Student: What is the target, and where does the binder sit?

Tutor: It is a bacterial toxin of the BrnT family. The binder, a nanobody, covers a site spanning helices, strands and loops. All structures and binding outcomes here come from computation, not measurement.

Student: Here is the target: MVKFKTYEWDSENTSHILRHEVIPNEVEEACYNNPVLLKTREGRYLALGRSDAGRYLSVVLIPKGKGAVRVITARDMDYKERNLFERKKK

And the starting nanobody: QVQLQESGGGLVQAGGSLRLSCAVSGITFSILKMYWYRQAPGKQRELVAIIDSRGNAYYADSAKGRFTISRDNTKNTVYLQMDNLKPEDTAVYYCNAFWNNQRYWGQGTQVTVSS

Here is the predicted structure of the unmutated complex.
Amino acid sequence: MVKFKTYEWDSENTSHILRHEVIPNEVEEACYNNPVLLKTREGRYLALGRSDAGRYLSVVLIPKGKGAVRVITARDMDYKERNLFERKKK
Amino acid sequence: QVQLQESGGGLVQAGGSLRLSCAVSGITFSILKMYWYRQAPGKQRELVAIIDSRGNAYYADSAKGRFTISRDNTKNTVYLQMDNLKPEDTAVYYCNAFWNNQRYWGQGTQVTVSS
Repeated sequence: MVKFKTYEWDSENTSHILRHEVIPNEVEEACYNNPVLLKTREGRYLALGRSDAGRYLSVVLIPKGKGAVRVITARDMDYKERNLFERKKK
Repeated sequence: QVQLQESGGGLVQAGGSLRLSCAVSGITFSILKMYWYRQAPGKQRELVAIIDSRGNAYYADSAKGRFTISRDNTKNTVYLQMDNLKPEDTAVYYCNAFWNNQRYWGQGTQVTVSS
């Protein structure tokens, strides 16, 4: 199980996820709470996880080396992502 | 039983200030992320500000530079300080919490800004 050590946040990606009413703290929780992690194209990962409050989040991130990641976007899971997450948690 | 109760709304002239409060009971306040939303007549409800459990604040573009969200964990209360108010800030303001996959809303408090 992969745990990320650090998250790269700046005003750009913080403002971007705020458009979905998501804040950095929720993203880090979702990525820590045993997410379903899928490798996608261009070296990116999709993390499907839950915040401590129980929110279902879909997070796109890219590794930056040495356990660091940059969050590209984050939003609530859609129906397909929620179903995939629930199946993988059986 | 979780309860959120807003107060502090009212009528104010443009350029004025108001401080909204939201008292929270029935849930452990210190771990909550707290939200302020507003809804003007004929418009969709919109996010105003979020404060996380550590006190970090995040603002929608309409609120930046004029509004300040804060919290007092000893009083289980979140605040919204609204300065330099404009007529377009006229709305019902709601506080909100999300916990255990449920959203909890207060009753709302009316803010009316006259020109």

How do they meet?

Tutor: Numbering runs sequentially along each chain, without an antibody scheme. The binder's CDR1 faces target N25, E26 and E29, CDR2 covers target L18 and I23, and CDR3 lies along target A53 to R55. The framework reaches target L18 and E21. Each candidate makes substitutions in the template, the best binder so far.

Student: Where does the candidate with K33→Y and Y35→K in CDR1, plus D52→E in CDR2, stand against the template?

Tutor: Far behind in predicted binding, with no reliable pose. In the template, K33 forms a salt bridge with target E29 and Y35 hydrogen-bonds to target E26, while D52 only grazes the target. No single substitution can be blamed.

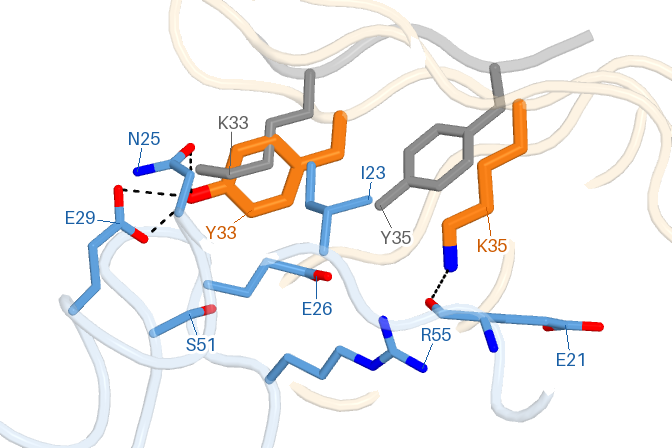
K33→Y and Y35→K near target N25, E26 and E29, with old side chains gray, new ones orange and target residues blue. Throughout, dashed lines are the polar contacts of just the one model drawn; some don't hold up in repeat predictions, and the text doesn't count them.

Student: True or false: K33→I alone would outperform the template.

Tutor: False, it is predicted to underperform. Isoleucine still touches target I23 and E26 but loses lysine's hydrogen bond to N25 and salt bridge with E29. Binder Y35 also loses its hydrogen bond. This acidic patch seems to want a positive charge.

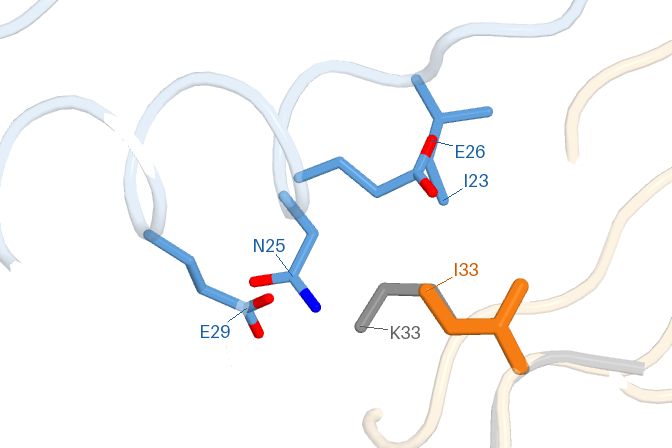
K33→I beside target I23, N25, E26 and E29.

Student: Do I50→F, Y58→S and Y59→N, all in CDR2, make a stronger binder?

Tutor: No, a much weaker one is predicted, without a dependable pose. Binder I50 and Y58 normally share target L18 and I23. Enlarging one while shrinking the other may spoil that hydrophobic fit.

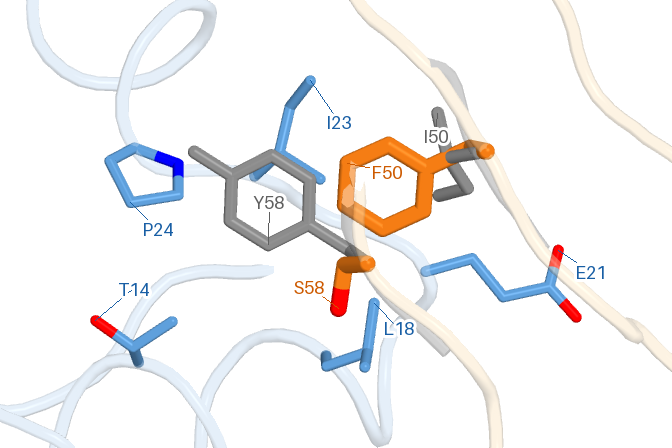
Y58→S and I50→F overlaid on the template's pose, near target L18, I23 and P24.

Student: Where does I50→M stand by itself?

Tutor: Far behind in the prediction, with no convincing pose. Methionine is hydrophobic too, so the space against target L18 and I23 probably selects for shape, suiting a compact, branched side chain.

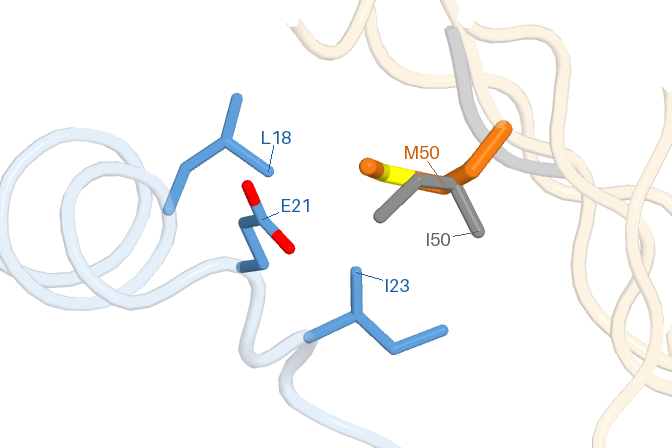
I50→M overlaid on the template's pose, near target L18, E21 and I23.

Student: True or false: W99→R in CDR3 would beat the template.

Tutor: False, it is expected to do far worse, and its placement is uncertain. Binder W99 rests against target A53. That modest contact hardly explains such a loss, though tryptophan might also support the loop's shape.

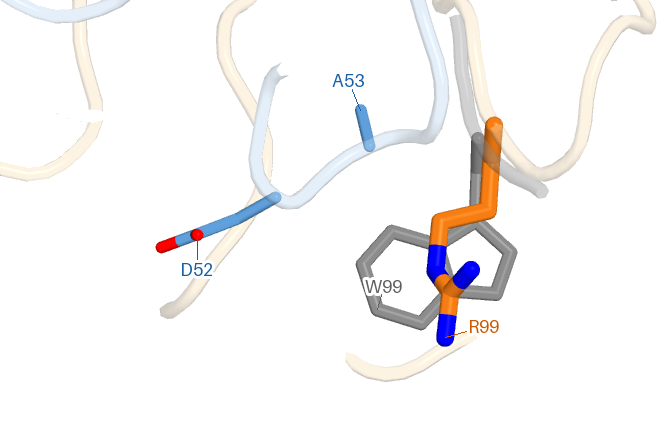
W99→R overlaid on the template's pose, near target D52 and A53.

Student: Is the candidate with Y35→F, Y58→Q and Y59→M stronger?

Tutor: No, it is modelled as much weaker. Without a hydroxyl, F35 cannot hydrogen-bond to target E26. Q58 keeps target L18 and I23 but loses T14 and P24, while position 59 stays peripheral. Binder K33 trades target I23 and N25 for a salt bridge with E26, but nears the like-charged R55.

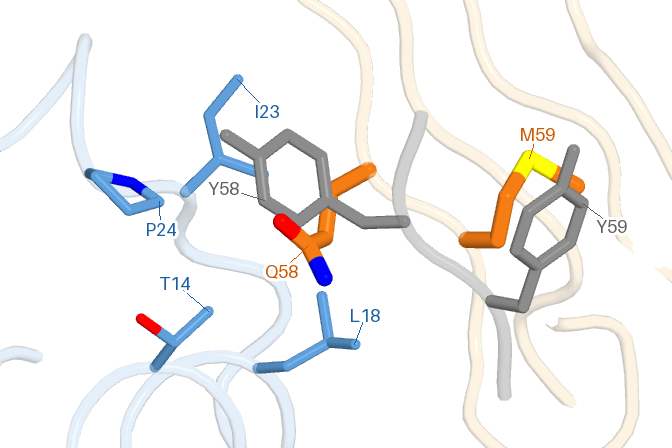
Y58→Q and Y59→M near target T14, L18, I23 and P24.

Student: Where do K33→G, I50→L and F98→L leave us?

Tutor: Far behind in predicted binding. Glycine gives up all of lysine's contacts, while L50 still meets target L18 and I23. In CDR3, L98 keeps target R55 but loses A53 and G54, and binder N101 loses its backbone hydrogen bond to A53. New hydrogen bonds from binder Y35 apparently cannot compensate.

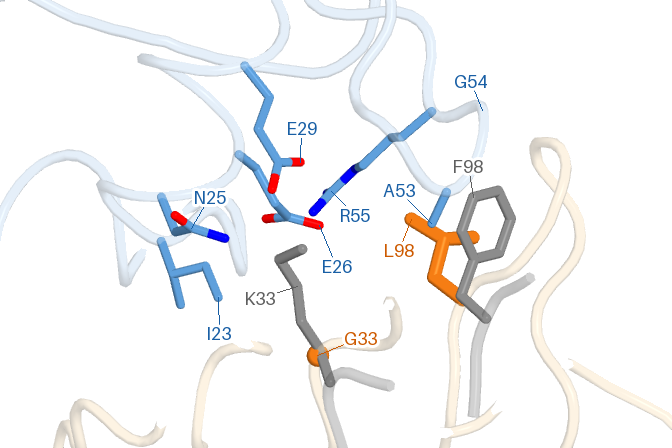
K33→G and F98→L near target E26, E29, A53 and R55.

Student: True or false: N101→D in CDR3 would outperform the template.

Tutor: True, according to the prediction, and it becomes the template. Aspartate keeps the backbone hydrogen bond to target A53 and adds a salt bridge with target R82. The gain probably comes from placing a negative charge near arginine with almost no change in size.

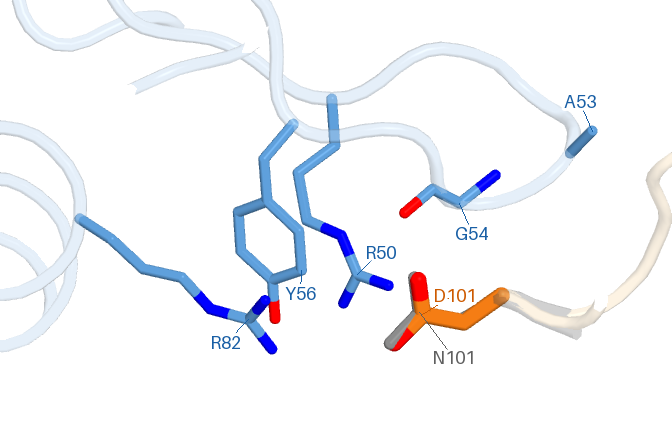
N101→D near target R50, A53 and R82.

Student: Do Y59→A, F98→I and D101→Y give a stronger binder?

Tutor: No, weaker by prediction. Y101 keeps the backbone bond and lies against target R50, A53 and G54, but forfeits the salt bridge. I98 loses target G54 and R55, and binder W99 leaves A53. A59, like the tyrosine, only brushes target L18.

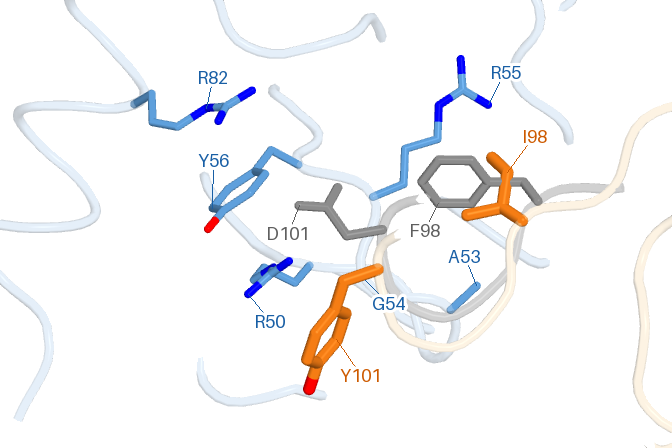
D101→Y and F98→I near target R50, A53, R55 and R82.

Student: Where does the candidate with Y58→V, F98→D and R103→S stand?

Tutor: Far behind in the modelling, with no trustworthy pose. It removes CDR3's R103 from beside the similarly charged target R55, but also strips aromatic rings from both sides of the interface, which plausibly costs more.

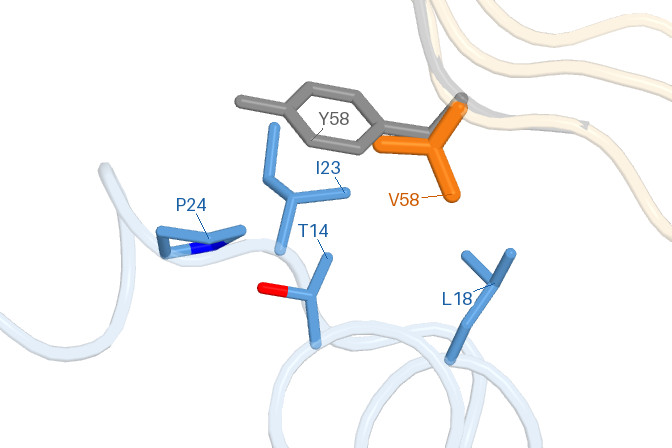
Y58→V overlaid on the template's pose, near target T14, L18, I23 and P24.

Student: True or false: I50→E would do better than the template.

Tutor: False, it is predicted to do far worse and finds no settled pose. Glutamate would bury a charge against target L18 and I23, near the acidic E21, which is probably costly.

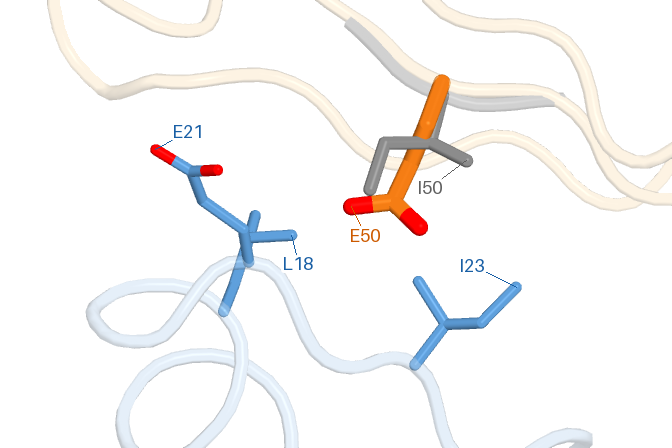
I50→E overlaid on the template's pose, near target L18, E21 and I23.

Student: Is the candidate with K33→N, D101→N and R103→H stronger?

Tutor: No, its computed binding is weaker. N33 touches only target I23, and N101 keeps just its backbone bond, so the salt bridges to target E29 and R82 both vanish. H103 avoids the repulsion from target R55 but makes no lasting contact.

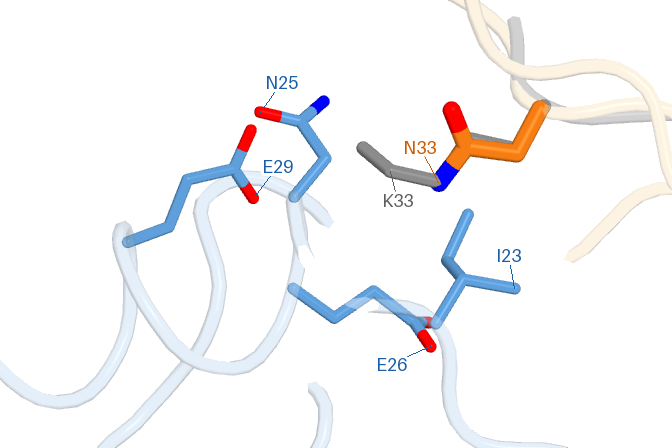
K33→N beside target I23, N25, E26 and E29.

Student: Where do I50→V, Y59→G and R103→K stand?

Tutor: Behind the template, as predicted from the structure. The shorter V50 holds target I23 but no longer reaches L18. G59 stays marginal and K103 has no stable partner. Lost packing is a plausible cause, though it isn't isolated.

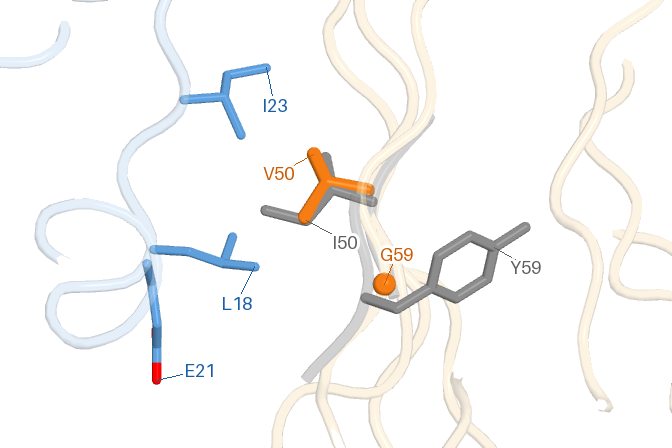
I50→V and Y59→G near target L18, E21 and I23.

Student: True or false: N100→I in CDR3 would outperform the template.

Tutor: False, it is expected to underperform. Position 100 keeps its backbone hydrogen bond to target A53, but binder D101 loses its own, despite gaining a salt bridge with target R50. Isoleucine may distort the turn.

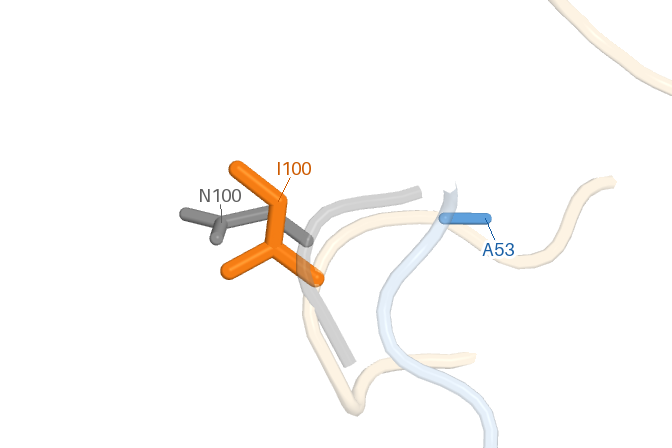
N100→I beside target A53.

Student: Do R54→S in CDR2, D101→N and R103→K strengthen binding?

Tutor: No, predicted binding is much weaker, and the pose is unreliable. N101 cannot form the salt bridge with target R82, but earlier designs held a pose without it. Binder R54 has no persistent contact to lose, so the contacts leave the size of this drop unexplained.

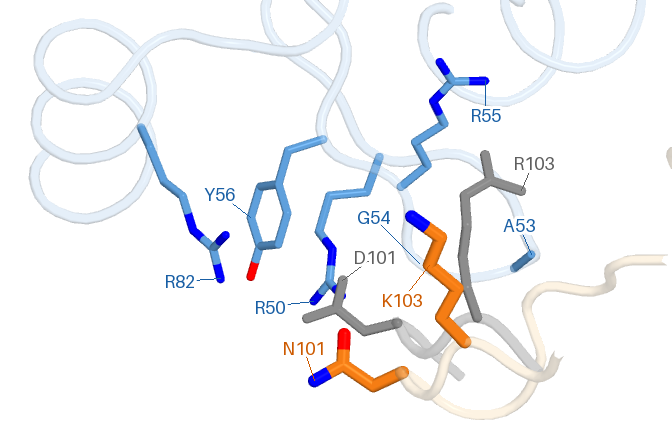
D101→N and R103→K overlaid on the template's pose, near target R50, R55 and R82.

Student: Where does the candidate with Y58→F, Y59→L and F98→W stand?

Tutor: Ahead in predicted binding, so it becomes the template. F58 keeps tyrosine's contacts with target T14, L18, I23 and P24, suggesting that the ring is what matters, and L59 stays peripheral. W98 rests on target R55 alone, and binder W99 leaves A53. Meanwhile, binder Y35 gains a hydrogen bond to target R55, D101 pairs with target R50, and R103 moves clear of R55. The credit belongs to the set.

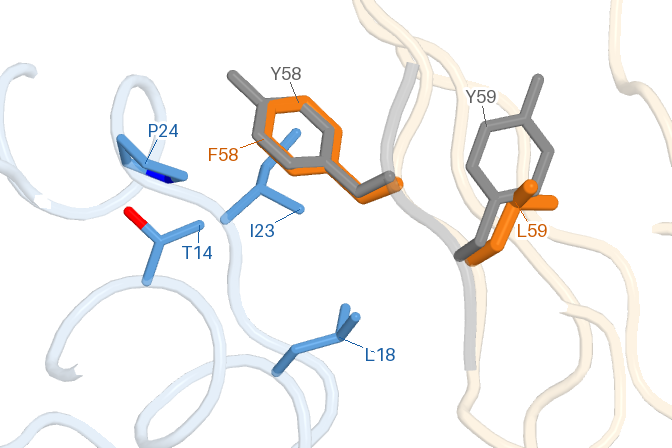
Y58→F and Y59→L near target T14, L18, I23 and P24.

Student: True or false: D52→A would improve on this template.

Tutor: False, it is predicted to fall far short. Binder D52 now hydrogen-bonds to target N25, which alanine's side chain cannot do. Binder N56 picks up N25, seemingly a poor replacement, and R103 returns toward target R55.

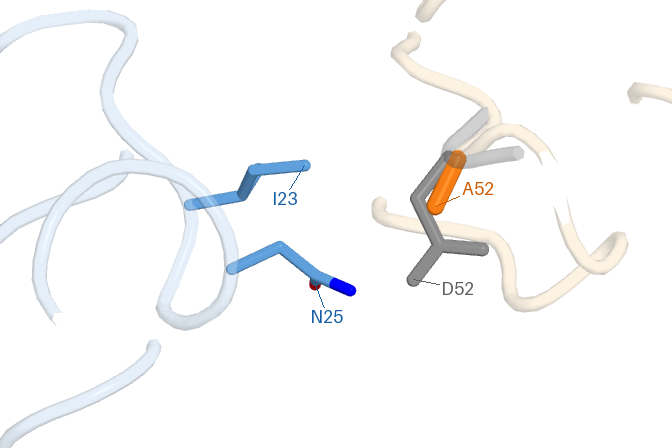
D52→A beside target I23 and N25.

Student: Is K33→I a stronger binder in this template?

Tutor: No, it is computed to be much weaker. Isoleucine again keeps target I23 and E26 while losing N25 and the E29 salt bridge, and binder R103 approaches target R55. Losses in both backgrounds support a need for lysine's charge and reach.

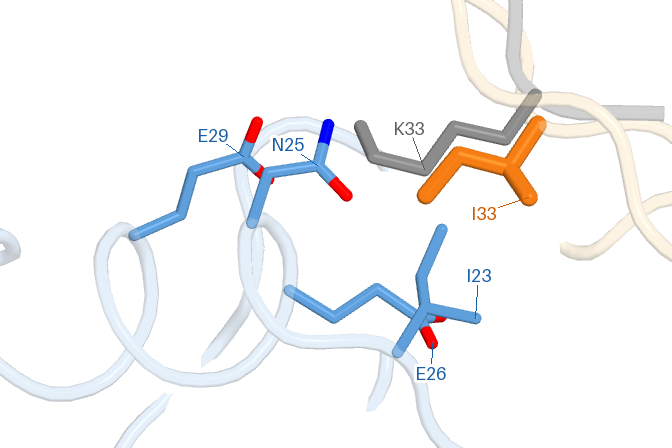
K33→I near target I23, N25, E26 and E29.

Student: Which design is best overall?

Tutor: The one carrying Y58→F, Y59→L, F98→W and N101→D, which has a confidently modelled interface and better predicted binding than the start: QVQLQESGGGLVQAGGSLRLSCAVSGITFSILKMYWYRQAPGKQRELVAIIDSRGNAFLADSAKGRFTISRDNTKNTVYLQMDNLKPEDTAVYYCNAWWNDQRYWGQGTQVTVSS

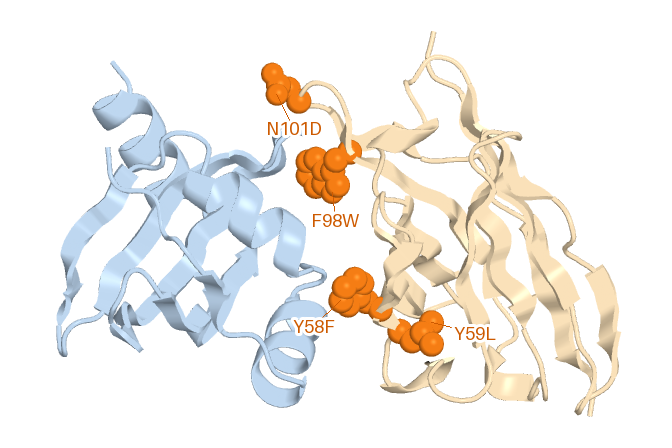
The final complex, with the target pale blue, the binder pale orange and side chains that differ from the start as orange spheres.

Student: So what does this target want from a binder?

Tutor: The predictions favor a hydrophobic patch with matched polar partners around it. Over target L18 and I23, they favor isoleucine at binder position 50 and an aromatic ring at 58. On the polar helix, they favor binder K33 for target E29, Y35 for E26, and D52 for N25. Framework Y37 and L47 also meet target E21, though neither is varied.

In CDR3, they favor a large aromatic at 98 against target R55, backbone hydrogen bonds from 100 and 101 to target A53, and aspartate at 101 near target R50 and R82. Position 59 contributes little direct contact.

They argue against removing the charge at binder 33, putting methionine or glutamate at 50, or using alanine at 52, arginine at 99 or isoleucine at 100. Shrinking the rings at 58 and 98 also looks unfavorable, though that evidence comes only from combined substitutions.